The target is an HTH hxlR-type domain-containing protein from Actinomycetota: MLLGTLSAGAAGFAELGRGAHGISDSVLAERLVELQGAGLITRHVAPGPPVTVTYGLSEAGAALVPVLQQLGAWASAHLGERAK
The starting binder is a 94-residue minibinder: SEEEEEEAEVEELAEKLLRLLLRLLKKANDPAAKLLKSVFGDPETLKEMKSKLKKAIKAIKKAKGGSKKAIAAFMEFLEDILIKFIIKEKKKRR

Co-folded model of the target and the binder:
Amino acid sequence: MLLGTLSAGAAGFAELGRGAHGISDSVLAERLVELQGAGLITRHVAPGPPVTVTYGLSEAGAALVPVLQQLGAWASAHLGERAK
Amino acid sequence: SEEEEEEAEVEELAEKLLRLLLRLLKKANDPAAKLLKSVFGDPETLKEMKSKLKKAIKAIKKAKGGSKKAIAAFMEFLEDILIKFIIKEKKKRR
């Protein structure tokens, strides 16, 4: 979950790629465009050298992460453990 | 009868999960939460969301793991749905 990864701190494309095992650079780029278009992340350019690009949670994205985490906690408590 | 009991359980769980989501969005009071509250003010969209939640609950219950992996997949699914609803609503407002 990219939003969950960004809740730990702003990250660059390469860092996000390493954390999101199994997705290609093109899929990762598409997801970042979607998240930015939804207003959930921001893209930041830090002056150099070298110039770096990082992504961070917007205020809206930061507010949505606890919602998703609480839904996940609910799902873990109510849905997952009987299968074992 | 077992199929009827399973379907009733999934229905109840989906309703509880939807109510939890709506409660959490109401508390959040930020631009994305406001868009999602507007989206879920439409009864057709609420039915769609509940249907998606039922499918996700059935998939988790069928997963042998019931595990961190299954919960992570559920979280990815929720994230994806909410993002898509937000983007769809933003496009309508153009």
Nothing here was tested at the bench; the structures and every effect on binding are a model's predictions.

The first mutant is L13→I + L17→F, both in the binder's helix 1. It is thought to leave this binder just as able to bind the target, so the starting design remains the baseline. The contacts agree. I13 stays against the target's W74 and L79, as L13 did, and F17 still covers the target's L71 and W74. Binder K16 also comes to rest on W74. The likely reason is that each replacement swaps one greasy side chain for another on a greasy patch.

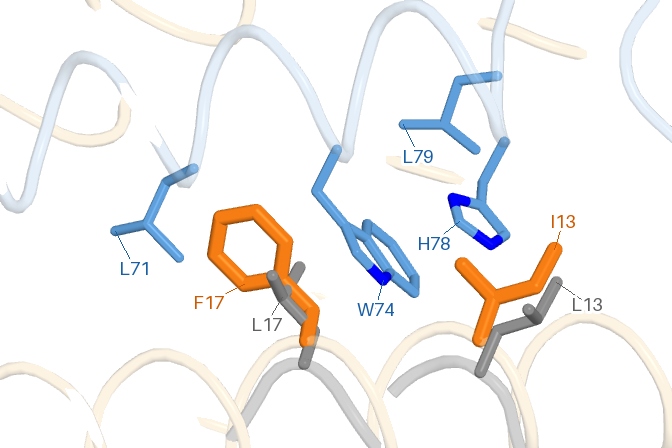
Binder L13→I + L17→F beside target L71, W74, H78 and L79, with old side chains in gray, new ones in orange and target residues in blue. Each close-up shows one of several predicted models, with close polar atoms joined by dashes; the text goes by what most predictions agree on, which may be fewer bonds.

Next comes L17→D + K61→Q, which pairs the same helix 1 position with one in helix 3. With these replacements the binder is predicted to hold the target more loosely than the baseline does, and neither is kept. D17 loses the target's L71, keeps W74 and forms a salt bridge with the target's R82, which Q61 only grazes. The whole binder shifts: L13 trades W74 for R82, L20 drops L71, and L24 exchanges V67 for W74. A charged side chain probably suits this greasy patch poorly, even with a salt bridge to repay it, though Q61 may share the blame.

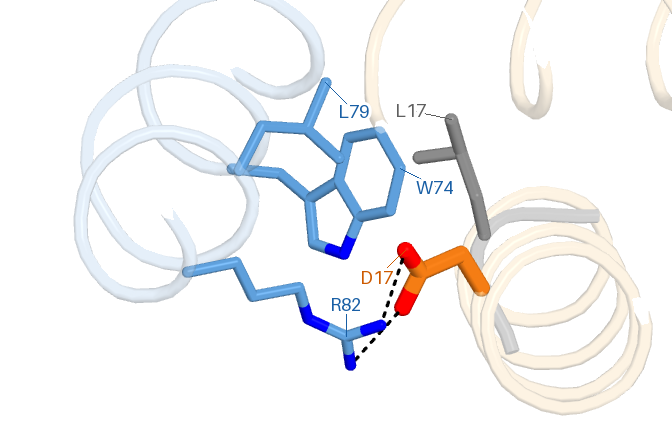
Binder L17→D beside target W74, L79 and R82, with the old binder laid onto the new pose.

L21→R + I71→L changes helix 1 and helix 4 together. Its predicted effect on binding is strongly unfavorable, and the baseline stands. In that baseline, L21 sits on the target's L71, while binder I71 lies against the target's A75 and S76. The model finds no reliable placement for the mutant, so there are no new contacts to read. Arginine is the more drastic change, since it brings a charge to a spot where leucine met leucine, but the pair was never separated.

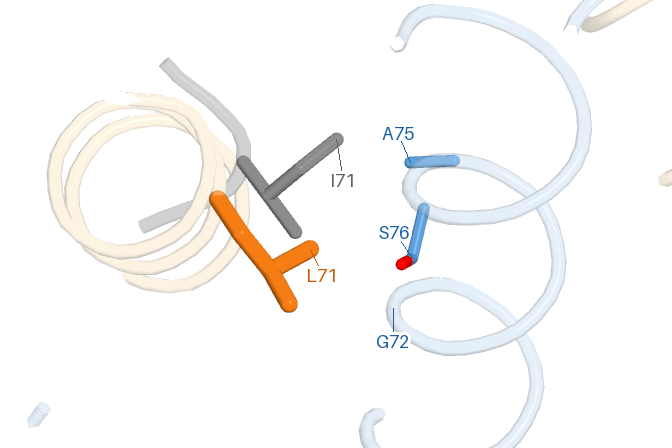
Binder I71→L beside target G72, A75 and S76.

M75→I + E76→D alters two neighbors in helix 4. The mutant is expected to be just as able to bind the target, and the baseline is unchanged. M75 touches the target's M1, L68 and G72; I75 keeps M1 and G72 but gives up L68. The side chain of E76 hydrogen-bonds to the backbone of the target's M1, and D76 does the same. Aspartate carries the same charge as glutamate, which may be why that bond survives.

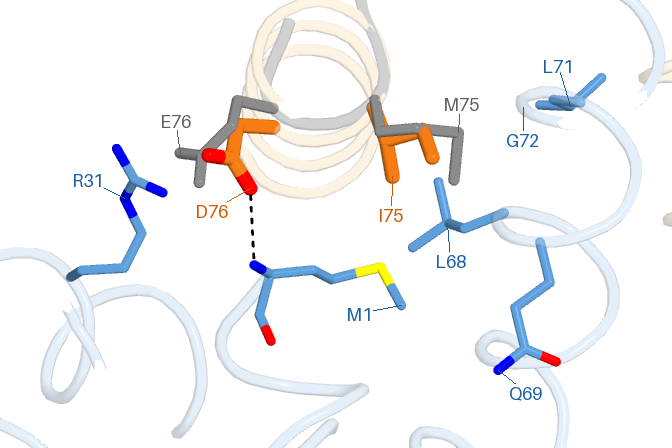
Binder M75→I + E76→D beside target M1, R31, L68, Q69, L71 and G72.

E79→D + D80→K falls a little further along helix 4. This mutant is predicted to hold the target far more loosely than the baseline does, so both replacements are dropped. E79 lies on the target's M1, L3 and L68, and its side chain hydrogen-bonds to the backbone of L3. D80 sits uncomfortably near the target's E34, negative beside negative. Lysine should ease that clash, yet the model no longer places the binder with any assurance. Aspartate's shorter side chain may fail to do glutamate's job at 79, but no contacts survive to confirm it.

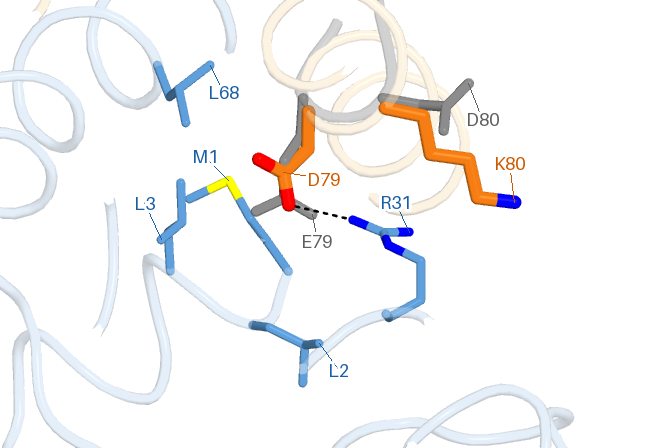
Binder E79→D + D80→K beside target M1, L2, L3, R31 and L68.

L24→I + L82→Q joins a helix 1 replacement to one in helix 4. The predicted effect on the target is unfavorable by a wide margin, and the baseline holds. L24 packs against the target's V67, Q70 and L71, while L82 makes only a glancing contact with the target's L68. Once again the mutant has no dependable pose. Isoleucine is as greasy as leucine and glutamine replaces a minor contact, so the contacts do not explain so large a loss, or say which replacement causes it.

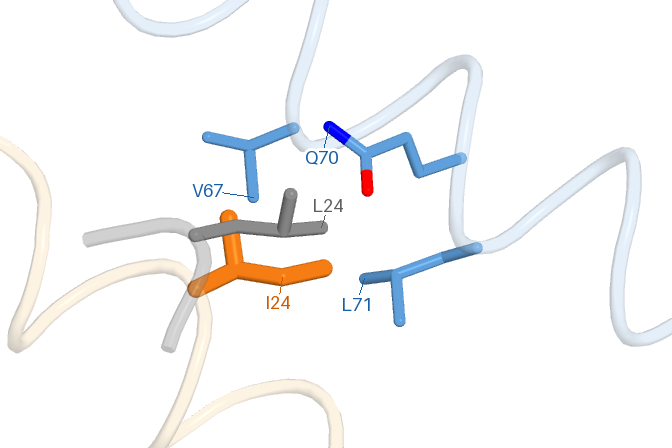
Binder L24→I beside target V67, Q70 and L71.

L21→I + E76→K returns to two positions already seen. The mutant is thought to be just as able to bind the target, and the baseline carries on. I21 keeps the contact with the target's L71, so this position accepts another greasy side chain. K76 loses the hydrogen bond to the backbone of M1 and only brushes the target's R31, which has the same charge. Binder I57, I71 and I86 also lose their contacts with the target's L79, S76 and A38 respectively. On contacts alone a loss would be expected; what offsets it is not visible.

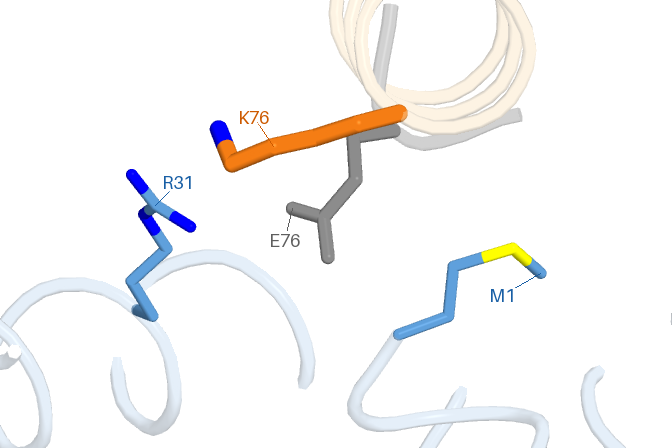
Binder E76→K beside target M1 and R31.

A28→Q + M75→I combines a loop position with one in helix 4. With both in place, the binder is predicted to hold the target more tightly than the baseline does, and this mutant becomes the new baseline. A28 had no lasting contact. Q28 settles on the target's A63, and its side chain hydrogen-bonds to that residue's backbone. I75 now touches only G72, having lost M1 and L68. Elsewhere D30 leaves A63, and K90 loses its hydrogen bond to the backbone of A38. The polar amide of Q28 offers a plausible reason for the gain, but M75→I came with it.

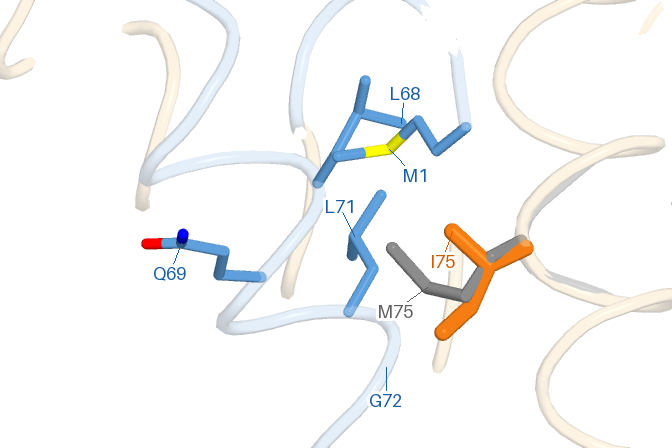
Binder M75→I beside target M1, L68, Q69, L71 and G72.

D30→T + D80→V removes two negative charges from the binder, one in the loop and one in helix 4. The predicted effect on the target is favorable, and both replacements are carried forward. T30 rests on the target's A60 just as D30 did. D80 had a salt bridge with the target's R31 but still sat close to E34; V80 gives up the bridge and packs on R31. E79 gains a hydrogen bond to the backbone of L2, while E76 loses its contacts with M1. Relief from the repulsion by E34 may help, though the two replacements cannot be told apart.

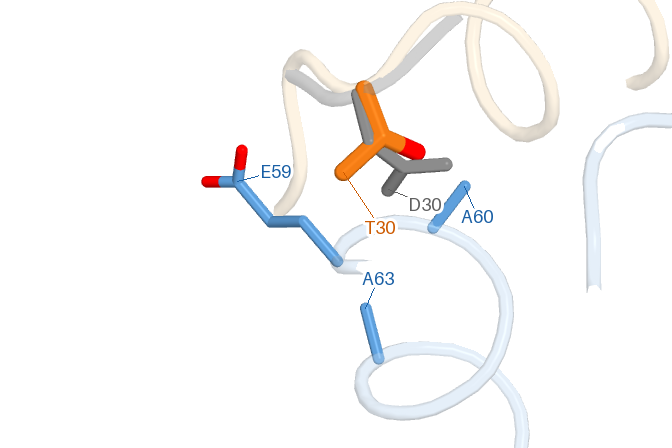
Binder D30→T beside target E59, A60 and A63.

I75→E + V80→K puts charge at two helix 4 positions. The mutant is expected to be just as able to bind the target, so the baseline does not move. E75 keeps the target's G72 but lets go of M1. K80 still lies against the target's R31, now with like charges close together. Binder I71 picks up G72, and F74 drops L79. That repulsion would be expected to cost something, and the contacts do not show clearly what balances it.

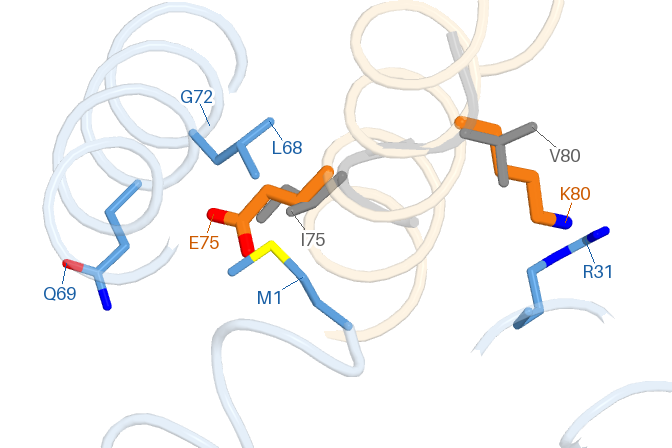
Binder I75→E + V80→K beside target M1, R31, L68, Q69 and G72.

G65→F + F74→L adds an aromatic ring in a loop and removes one from helix 4. The mutant is predicted to hold the target more loosely than the baseline does, and it is set aside. G65 only skims the target's L79 and G80, and F65 finds no lasting contact at all. F74 lies on the target's A75 and L79; L74 keeps only A75. Binder L13 also loses L79, and V80 loses R31. Leucine is smaller than phenylalanine and may not fill the same space, but F65 could also be at fault.

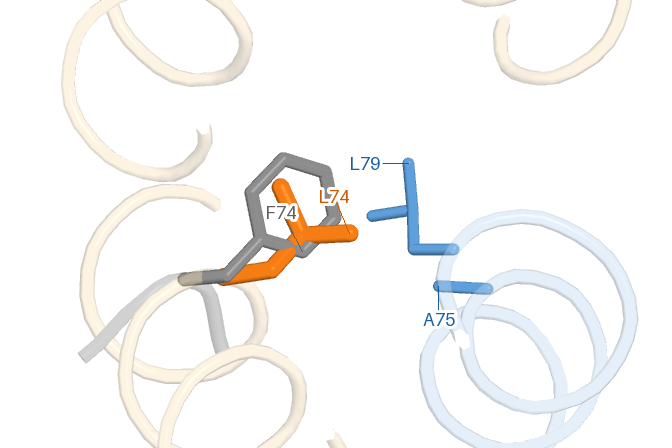
Binder F74→L beside target A75 and L79.

Q28→E + V80→L revisits two positions changed earlier. No effect on binding is predicted, and the baseline stays. E28 loses the hydrogen bond to the backbone of the target's A63 and merely grazes that residue. L80 packs on the target's R31, as V80 did. Binder L24 gains the target's L71, and binder I71 gains G72. These new greasy contacts may make up for what E28 gives away.

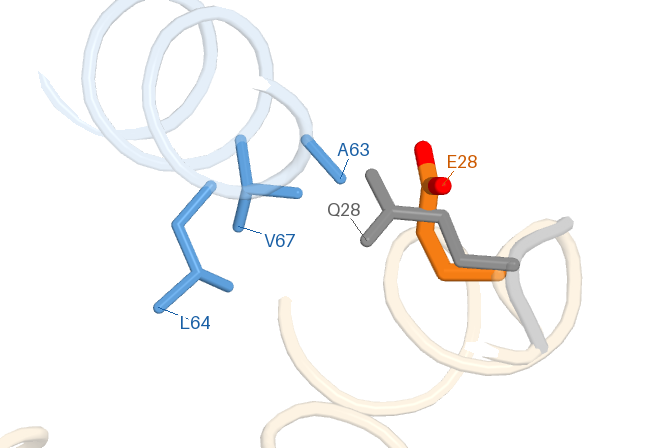
Binder Q28→E beside target A63, L64 and V67.

E76→D + I83→T makes two replacements in helix 4. The mutant is thought to be better able to bind the target, and it becomes the baseline. In the design it replaces, E76 forms a salt bridge with the target's R31; D76 instead hydrogen-bonds through its side chain to the backbone of M1. T83 stays against the target's E34 and L35, where I83 was. Binder I71 gains G72, while L82 loses L68. Threonine's polar group may sit more easily beside charged E34 than isoleucine does, but D76 arrived with it and the credit stays shared.

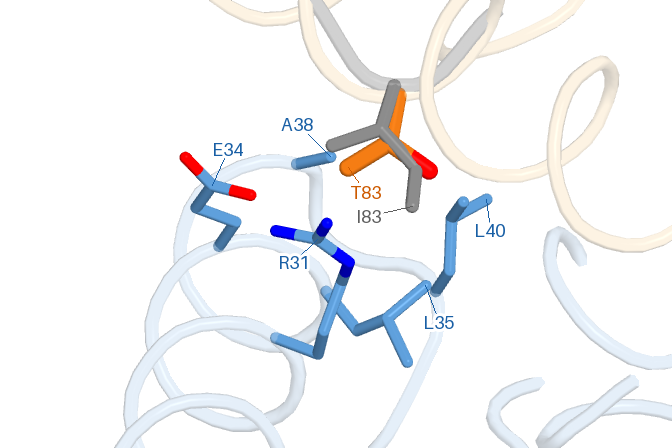
Binder I83→T beside target R31, E34, L35, A38 and L40.

K16→Q + I60→Y touches helix 1 and helix 3. The binder is predicted to hold the target about as tightly as the baseline does, and neither replacement is adopted. K16 barely meets the target's W74, whereas Q16 packs on it. Y60 keeps I60's place against the target's L79. Tyrosine is larger and aromatic but still has a greasy face for L79, which may be why the exchange comes out even.

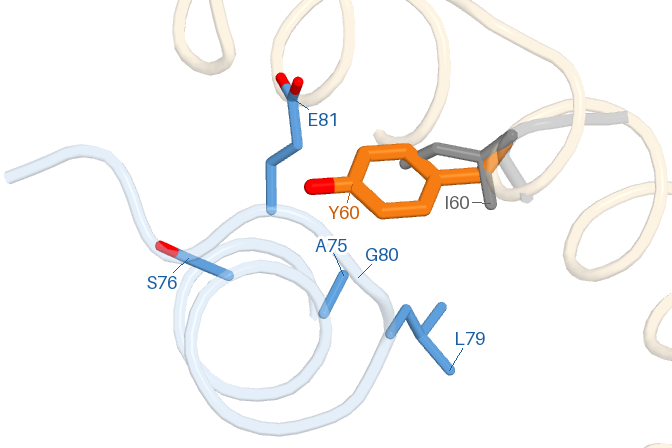
Binder I60→Y beside target A75, S76, L79, G80 and E81.

D76→V + L78→R strikes helix 4 at two nearby positions. The predicted effect on the target is strongly unfavorable, and the baseline is kept. D76 hydrogen-bonds to the backbone of M1, which valine's side chain cannot do. L78 packs on the target's L71, where arginine would bring a charge. The model cannot place this mutant reliably. Losing the bond at 76 was tolerated earlier with lysine, so R78 draws more suspicion, without proof.

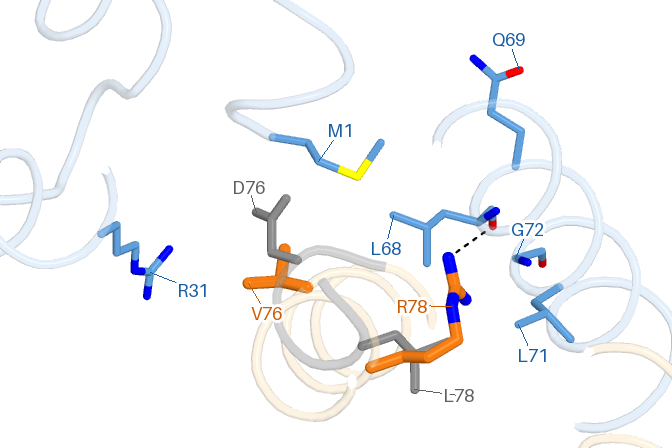
Binder D76→V + L78→R beside target M1, R31, L68, Q69, L71 and G72.

I57→W + G65→L enlarges one side chain in helix 3 and one in a loop. The mutant is expected to be just as able to bind the target, and the baseline is retained. W57 keeps the target's L79 and adds A75, while L65 loses the faint contacts G65 had. Binder I71 gains L79, but L13, I60 and F74 all lose it. The larger tryptophan may simply displace neighbors from the same target residue.

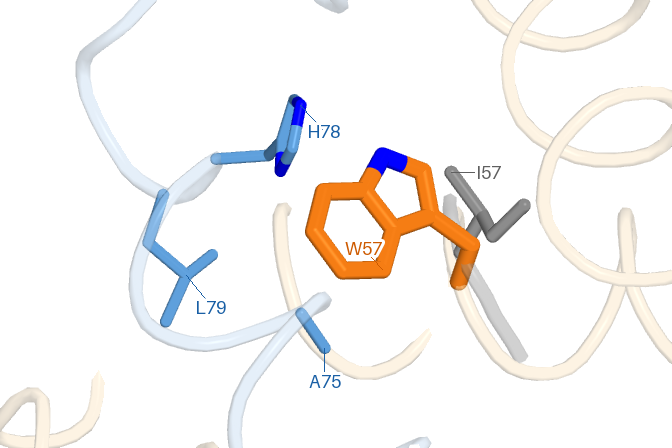
Binder I57→W beside target A75, H78 and L79.

The best design therefore carries A28→Q, D30→T, M75→I, E76→D, D80→V and I83→T, and is predicted to bind far better than the start: SEEEEEEAEVEELAEKLLRLLLRLLKKQNTPAAKLLKSVFGDPETLKEMKSKLKKAIKAIKKAKGGSKKAIAAFIDFLEVILTKFIIKEKKKRR

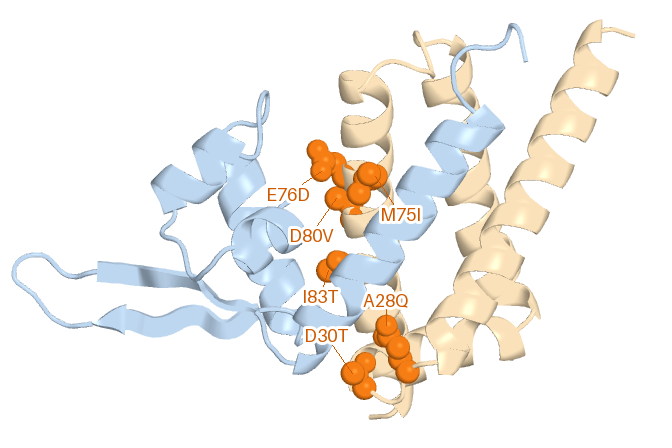
The whole final complex, with the target in pale blue, the binder in pale orange and the side chains that differ from the start as orange spheres.

What the predictions favor is, first, a greasy strip along helix 1. Binder positions 13, 17, 20, 21 and 24 meet the target's V67, L71, W74 and L79. Isoleucine is accepted at 13 and 21 and phenylalanine at 17, but mutants with a charge at 17 or 21 fare worse. Leucine is the safer choice at 24, since the one mutant that changed it failed badly, though L82→Q was present too.

Helices 3 and 4 continue this surface. Positions 57 and 60 need a greasy or aromatic side chain for the target's L79, and larger rings there bring no predicted gain. Phenylalanine at 74 and leucine at 78 look worth keeping, with the caution that both were tested only in pairs.

Near the target's first residues, glutamate at 79 appears valuable for its hydrogen bonds to backbone, although its one replacement was also paired. Position 76 is more forgiving: glutamate, aspartate and lysine all appear in mutants that hold level. Position 75 likewise accepts methionine, isoleucine or glutamate.

Beside the target's R31 and E34, the gains came in mutants that put valine at 80 and threonine at 83. Leucine or lysine at 80 does no better than valine. In the loop, glutamine at 28 and threonine at 30 belong to improved designs, but glutamate at 28 also holds level, so the hydrogen bond to A63 may not be essential. Binder I86, I87 and K90, which reach the target's G37, A38 and nearby residues, were never varied and remain open questions.

Above all, the predictions advise against placing charge where the binder meets the target's L71, and against leaving a negative side chain close to E34.